# Side-chain requirements of a minibinder against FlgN

A tyrosine stands out among the leucines, methionines and charged residues that line a largely helical site on FlgN, a flagellar protein from Eubacteriales. The binder examined here is a helical miniprotein of 78 residues. Every structure and every statement about binding comes from computation, with no experimental measurement behind it.

Target sequence: MEELLGLLDRLTVILGELTAVQKDVAASVHEDDLIRLGECMKKEQALSLSLRNIDQKRLRLQQQMGLEKITLSALPEQIDSMELREKVKDAAERLSAQYRIMQSAAEVARSALECSLHQVENMIAGLGLDPEHVKDHTITTGGPHTDFRA

Starting binder: DEERELIERFIRLFRLLLEYEETNPDPELVRAVMELAERRYPAAFAFLSRMRMLLEFAVRMGLEMTEAEREAARRRRR

The binder's second helix runs along the site, and the loop that follows it lies against that tyrosine, target Y99. Its first helix meets the target at R110, E121 and the stretch from I124 to P131. Each variant is built from and compared with the template, meaning the best design up to that point. Mutations always refer to the binder.

## The end of the second helix and the first helix

M61A scores below the template. Binder M61, at the end of the second helix, rests against target R58, L72 and L95, and its backbone hydrogen-bonds to that of L72. With alanine, the complex cannot be placed reliably. Since alanine retains the backbone groups, the likely loss is the long, flexible side chain that reaches these residues.

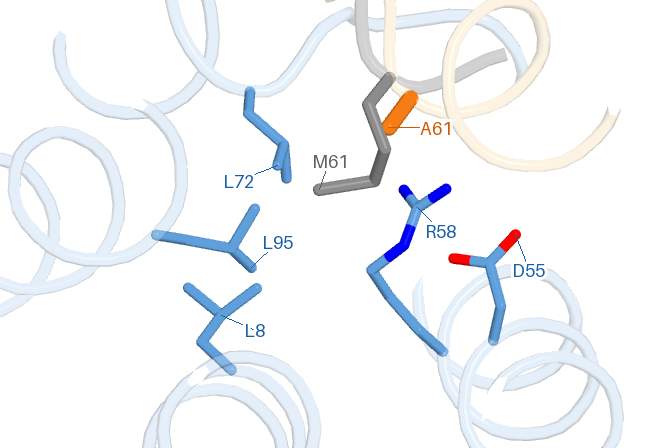
M61A near target R58, L72 and L95, with the old side chain in gray, the new one in orange and target residues in blue. Here and below, any dashes link polar atoms that lie close in one sampled model; the text goes by what most predictions agree on, which may be fewer bonds.

L18R, in the first helix, scores level with the template and is not retained. Neither leucine nor arginine makes a consistent contact with the target here. Binder L6 settles against target L117, without evident benefit.

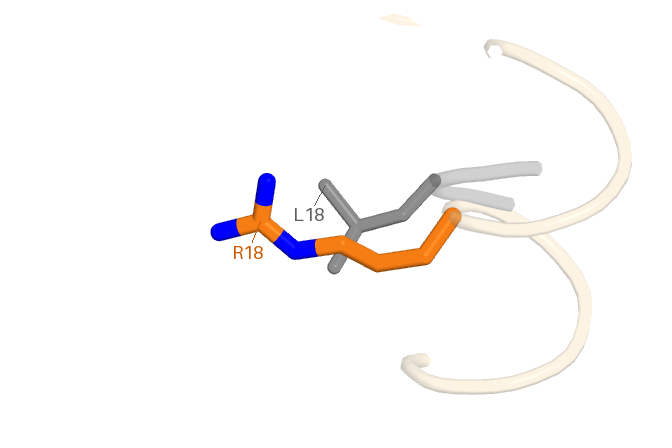
L18R, with the old binder laid onto the new pose and no target residue close enough to draw.

With L16Y, R60V and E64R together, the modelled interface deteriorates sharply, and no dependable arrangement emerges. In the template, binder L16 touches target L129 and P131, binder R60 forms a salt bridge with target D55, and binder E64 engages target Y99 and R100. Valine cannot form that bridge, and arginine at 64 would face a like charge, but the individual effects are unresolved.

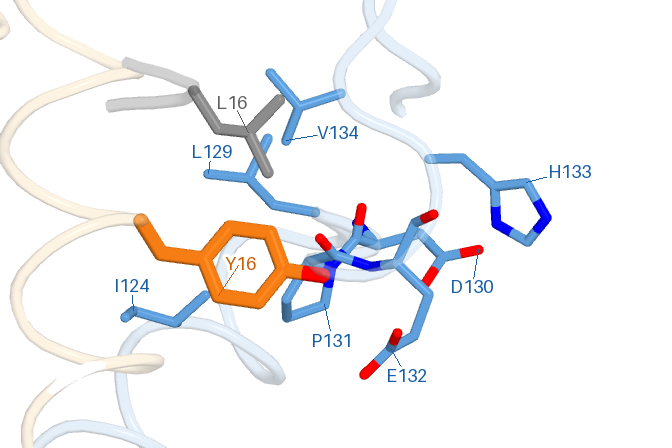
L16Y near target I124, L129 and P131, with the variant laid onto the earlier design's pose.

The combination of L6F, L16F and M61G scores far below the template. Its binding geometry is uncertain. Aromatic rings replace binder L6, which grazes target L117, and binder L16, which lies by target L129 and P131. Glycine removes the methionine side chain and tends to destabilize helices. That fits the M61A result, although the rings may also contribute.

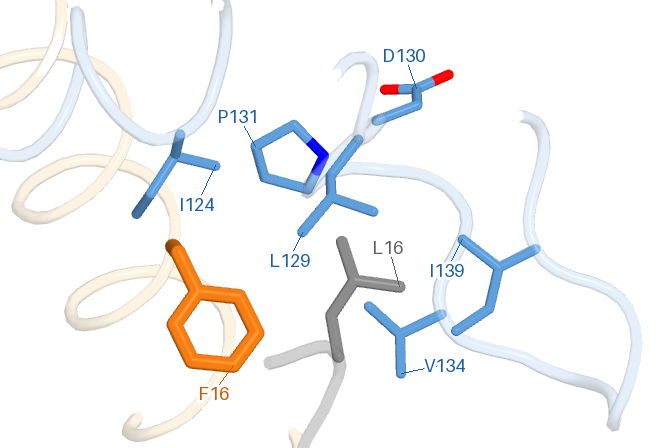
L16F near target I124, L129 and P131, with the variant laid onto the earlier design's pose.

## The loop and the middle of the second helix

L63W is predicted to bind much worse. Binder L63 sits in the loop against target S96 and Y99, with a backbone hydrogen bond to target R100. Tryptophan leaves the model without a trustworthy docking position, suggesting that its rigid double ring is too large for the space leucine occupies.

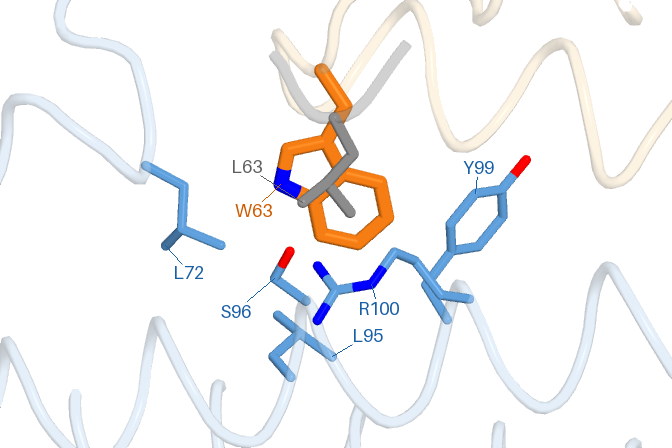
L63W near target L95, S96, Y99 and R100.

For E38I, R50N and L54H, all in the second helix, the modelled interface improves. Binder H54 preserves leucine's packing against target L18 and M102 and adds a hydrogen bond to target S48. Binder N50 keeps arginine's contacts with target E44 and Q45 and also meets S48, while position 38 has no lasting contact in either form. Elsewhere, binder R9 gains a salt bridge with target E114 and binder M53 reaches target L49, though binder M51 leaves target A106.

Polar side chains plausibly suit this patch, where a serine lies beside hydrophobic residues, but no single mutation can be credited. All three enter the template.

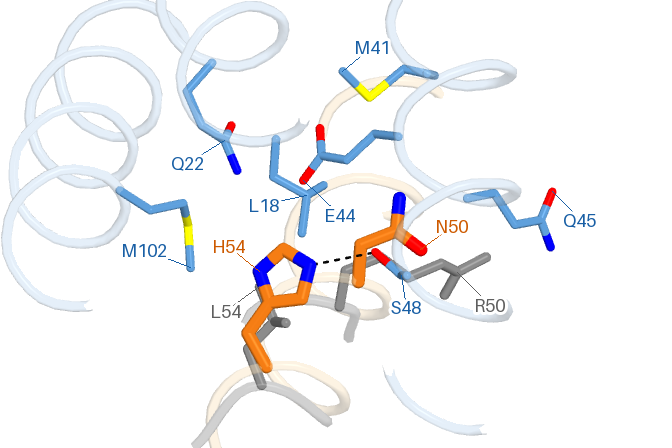
L54H and R50N near target L18, E44, Q45, S48 and M102.

A variant carrying E5R, R15L and F47Y scores below the new template. Binder positions 5 and 15 stay clear of the target. Binder F47 lies among target M41, A106, A109, R110 and L113; tyrosine retains most of this packing and adds hydrogen bonds to target Q22 and the A106 backbone. Binder M53 loses target L49. Burying a hydroxyl may cost more than those bonds return, or the changed charges on the first helix may be responsible.

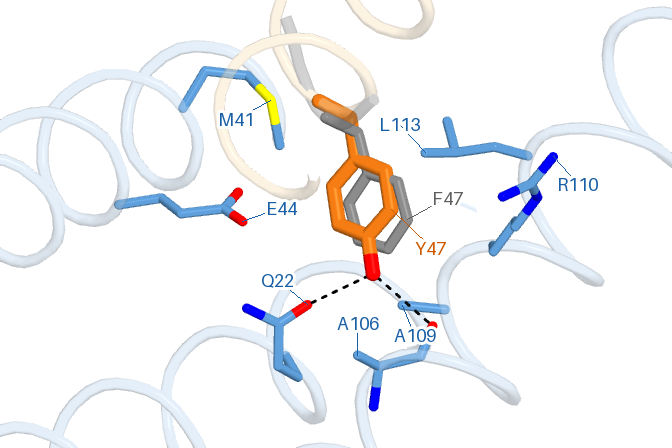
F47Y near target Q22, M41, A106, A109, R110 and L113.

E5L, A37T and G62A together are predicted to bind far worse. The variant has no well-defined placement on the target. In the template, binder E5 makes no regular contact, binder A37 only brushes target V120, and binder G62 only brushes target T71, so contacts explain little. Threonine is a poor helix former, and a loop glycine may adopt backbone angles that alanine resists, so either could disturb the binder's shape.

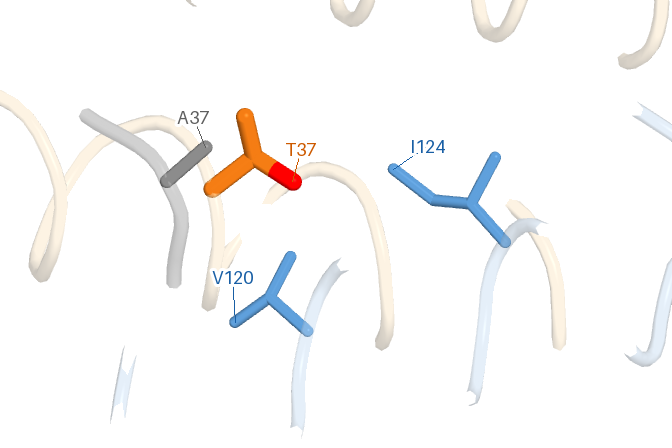
A37T near target V120 and I124.

## The first helix beside target I124

L13A scores far above the template and is carried forward. Binder L13 presses against target E121 and I124, whereas alanine only skims I124. Binder Y20 now packs against target I124 and G128, and binder N24 hydrogen-bonds to the backbone of target L127, although binder V33 gives up I124. The smaller side chain appears to let the far end of the first helix settle onto the target.

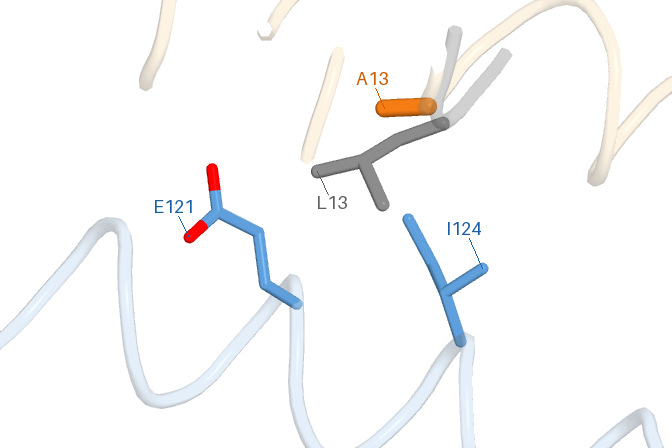
L13A near target E121 and I124.

L18R, tested on this template, is predicted to bind worse. Binder position 18 again stays away from the target, yet the contact of binder Y20 with target I124 and the bond from binder N24 to target L127 both disappear. Both arrived with L13A, which may explain why a previously neutral mutation now carries a cost.

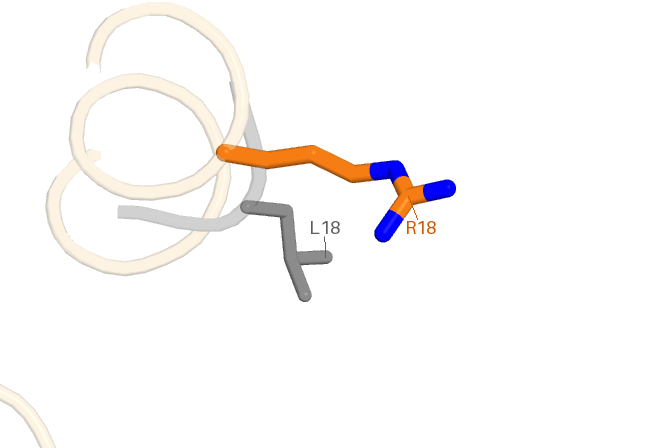
L18R, with no target residue close enough to draw.

## The second and third helices

With A46P, the modelled interface deteriorates greatly. Proline still touches target M41, as alanine does, but the binder shifts. Binder Y20, R40 and A44 lose their packing on target I124, V120 and L117, respectively, while binder M51 picks up target R110. Proline lacks the amide hydrogen needed within a helix and probably distorts the second helix midway along the interface.

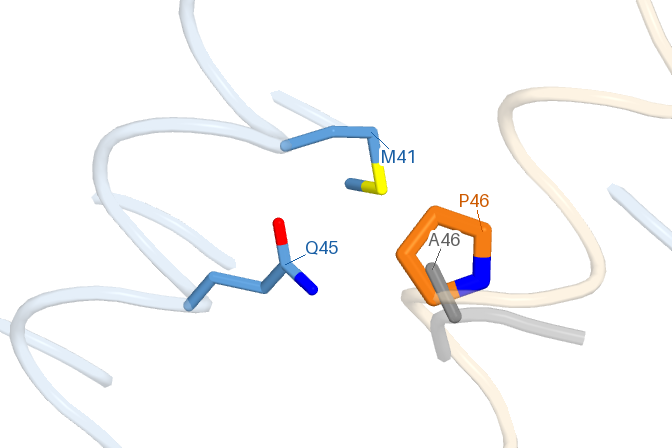
A46P near target M41 and Q45.

A68R, in the third helix, scores below the template. Neither residue holds a contact with the target, although distant binder Y20 again parts from target I124. The contacts do not show how this effect arises.

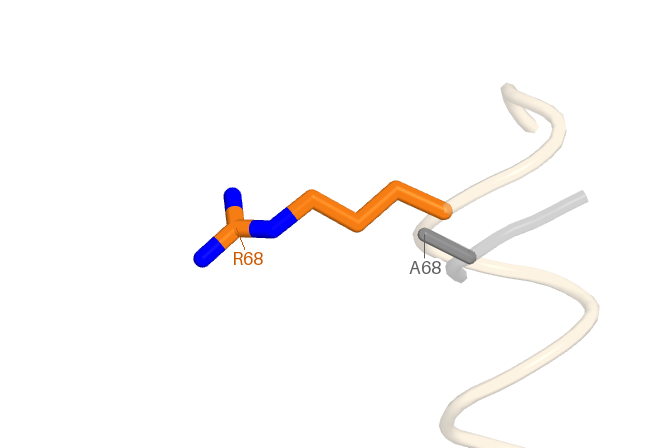
A68R, with no target residue close enough to draw.

## Contacts with target E121 and Y99

Combining R9H, L16Q and A58S gives a variant predicted to bind worse. Binder R9 forms salt bridges with target E114 and E121 and lies across target L117; the shorter, mostly uncharged histidine hardly reaches E121. Binder Y41 also loses its packing on E121. Binder Q16 still meets target I124, and binder S58 adds a hydrogen bond to target Y99 while keeping alanine's packing there. The lost salt bridges are a plausible cause, though not an isolated one.

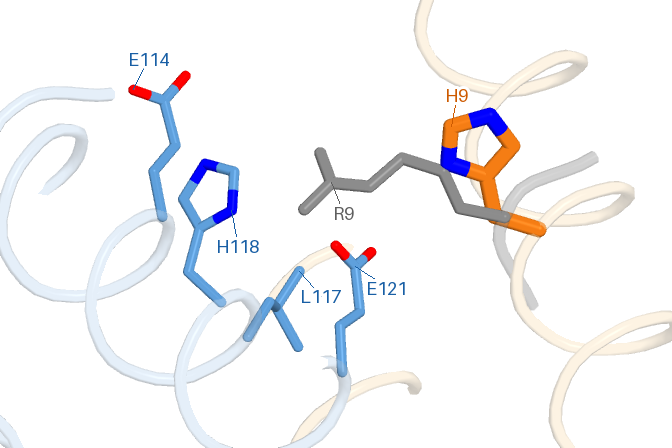
R9H near target E114, L117, H118 and E121.

R9H with L17T and A58I scores far below the template. No credible complex is obtained. Besides removing the arginine, this variant shortens binder L17, which covers target I124, and puts a branched side chain where binder A58 meets target Y99. The larger decline than in the preceding variant points toward L17T or A58I without separating them.

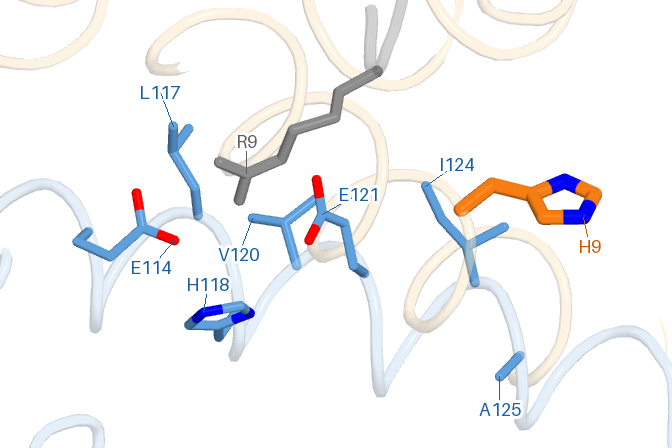
R9H near target E114, L117 and E121, with the variant laid onto the earlier design's pose.

## The face around target E44 and Y99

The modelled interface deteriorates with N50R, H54E and F57V. The restored binder R50 hydrogen-bonds to target Q45 and the M41 backbone. Binder E54 keeps the bond to target S48, but loses target M102 and brings a negative charge close to target E44. Binder V57 remains by target L51 and D55 but cannot reach target L11 and L15 as phenylalanine does, and binder M61 slips from target R58 and L95. Charge repulsion and reduced hydrophobic packing probably both matter.

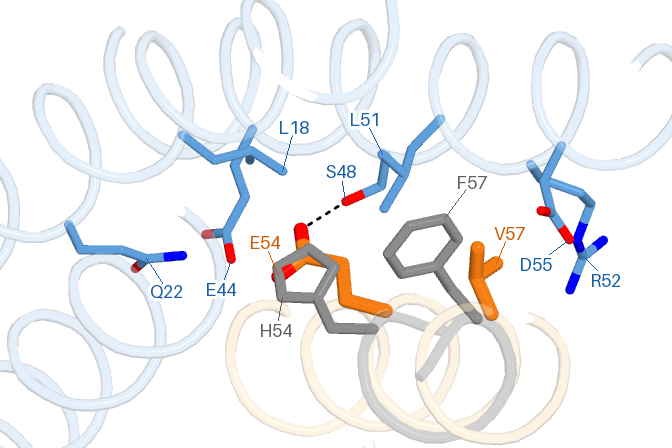
H54E and F57V near target L18, E44, S48, L51 and D55.

P25A, F47T and E64D jointly are predicted to bind much worse. The binder moves, and binder position 25 loses target P131. Threonine at 47 makes only glancing contacts with target M41, R110 and L113, which phenylalanine covers. Binder D64 exchanges glutamate's hydrogen bonds with target Y99 and Q103 for a salt bridge with target R100. The contacts gained with L13A also vanish. Losing the central ring may drive the movement, but the other mutations could share in it.

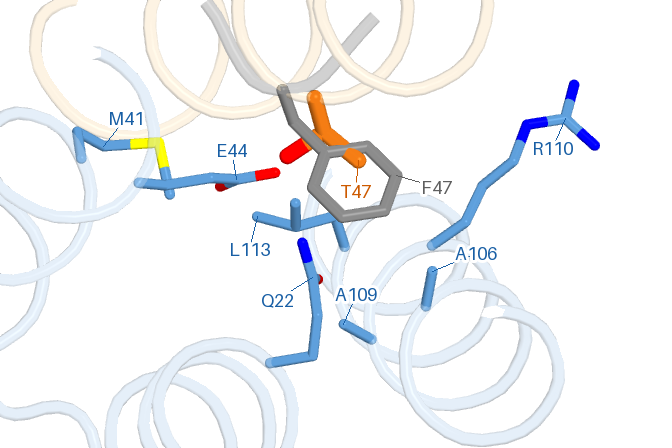
F47T near target M41, E44, R110 and L113.

A58V alone scores far below the template. Binder A58 sits directly against target Y99, and with valine the prediction settles on no reliable binding mode. A branched side chain probably crowds the tyrosine. This agrees with the severe decline of the variant containing isoleucine and the milder one of the variant containing serine.

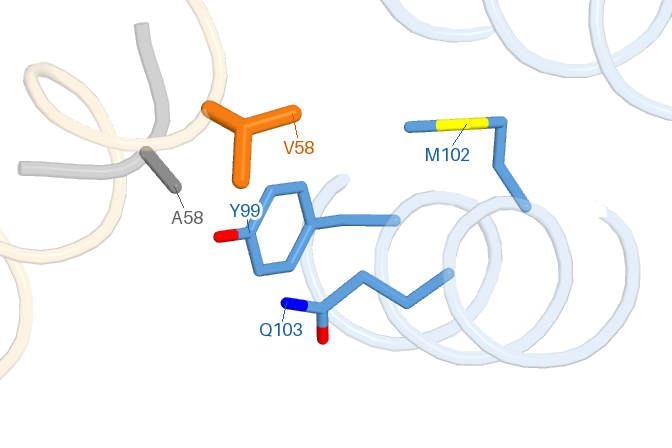
A58V near target Y99, M102 and Q103.

## The final design and the target's preferences

The best design carries L13A, E38I, R50N and L54H. It scores far above the starting binder, and its interface is predicted with confidence.

Final sequence: DEERELIERFIRAFRLLLEYEETNPDPELVRAVMELAIRRYPAAFAFLSNMRMHLEFAVRMGLEMTEAEREAARRRRR

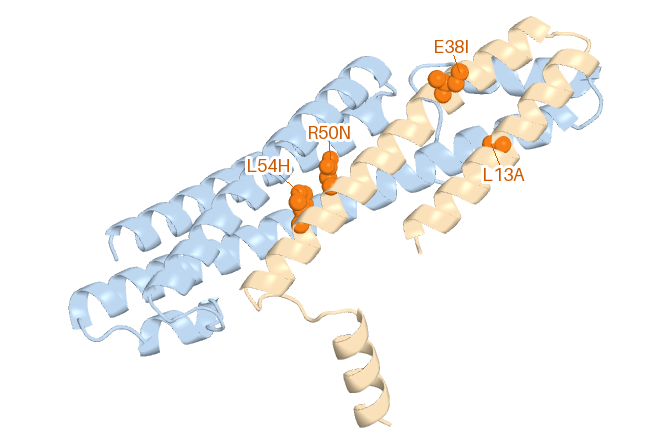
The final complex, with the target in pale blue, the binder in pale orange and side chains that differ from the start as orange spheres.

The predictions favor a continuous second helix with side chains sized to each part of the site. Single mutations support a long hydrophobic residue at binder 61 against target L72 and L95, alanine at 58 against target Y99, and leucine rather than tryptophan at 63. On the first helix, they favor a small residue at 13, which appears to let binder Y20 and N24 engage target I124 to G128.

Evidence from combined mutations is less direct. It favors phenylalanine at binder 47 and 57 for the hydrophobic patches around target L113 and L15, and asparagine at 50 with histidine at 54 around target S48. It is also consistent with keeping binder R9 opposite target E114 and E121, binder R60 opposite target D55, and binder E64 beside target Y99 and Q103.

The predictions disfavor proline within the second helix, added bulk beside target Y99 and, more tentatively, negative charge near target E44. Added hydrogen bonds do not guarantee a better modelled interface, and even positions away from the target, such as binder 18 and 68, can incur a predicted cost when changed to arginine.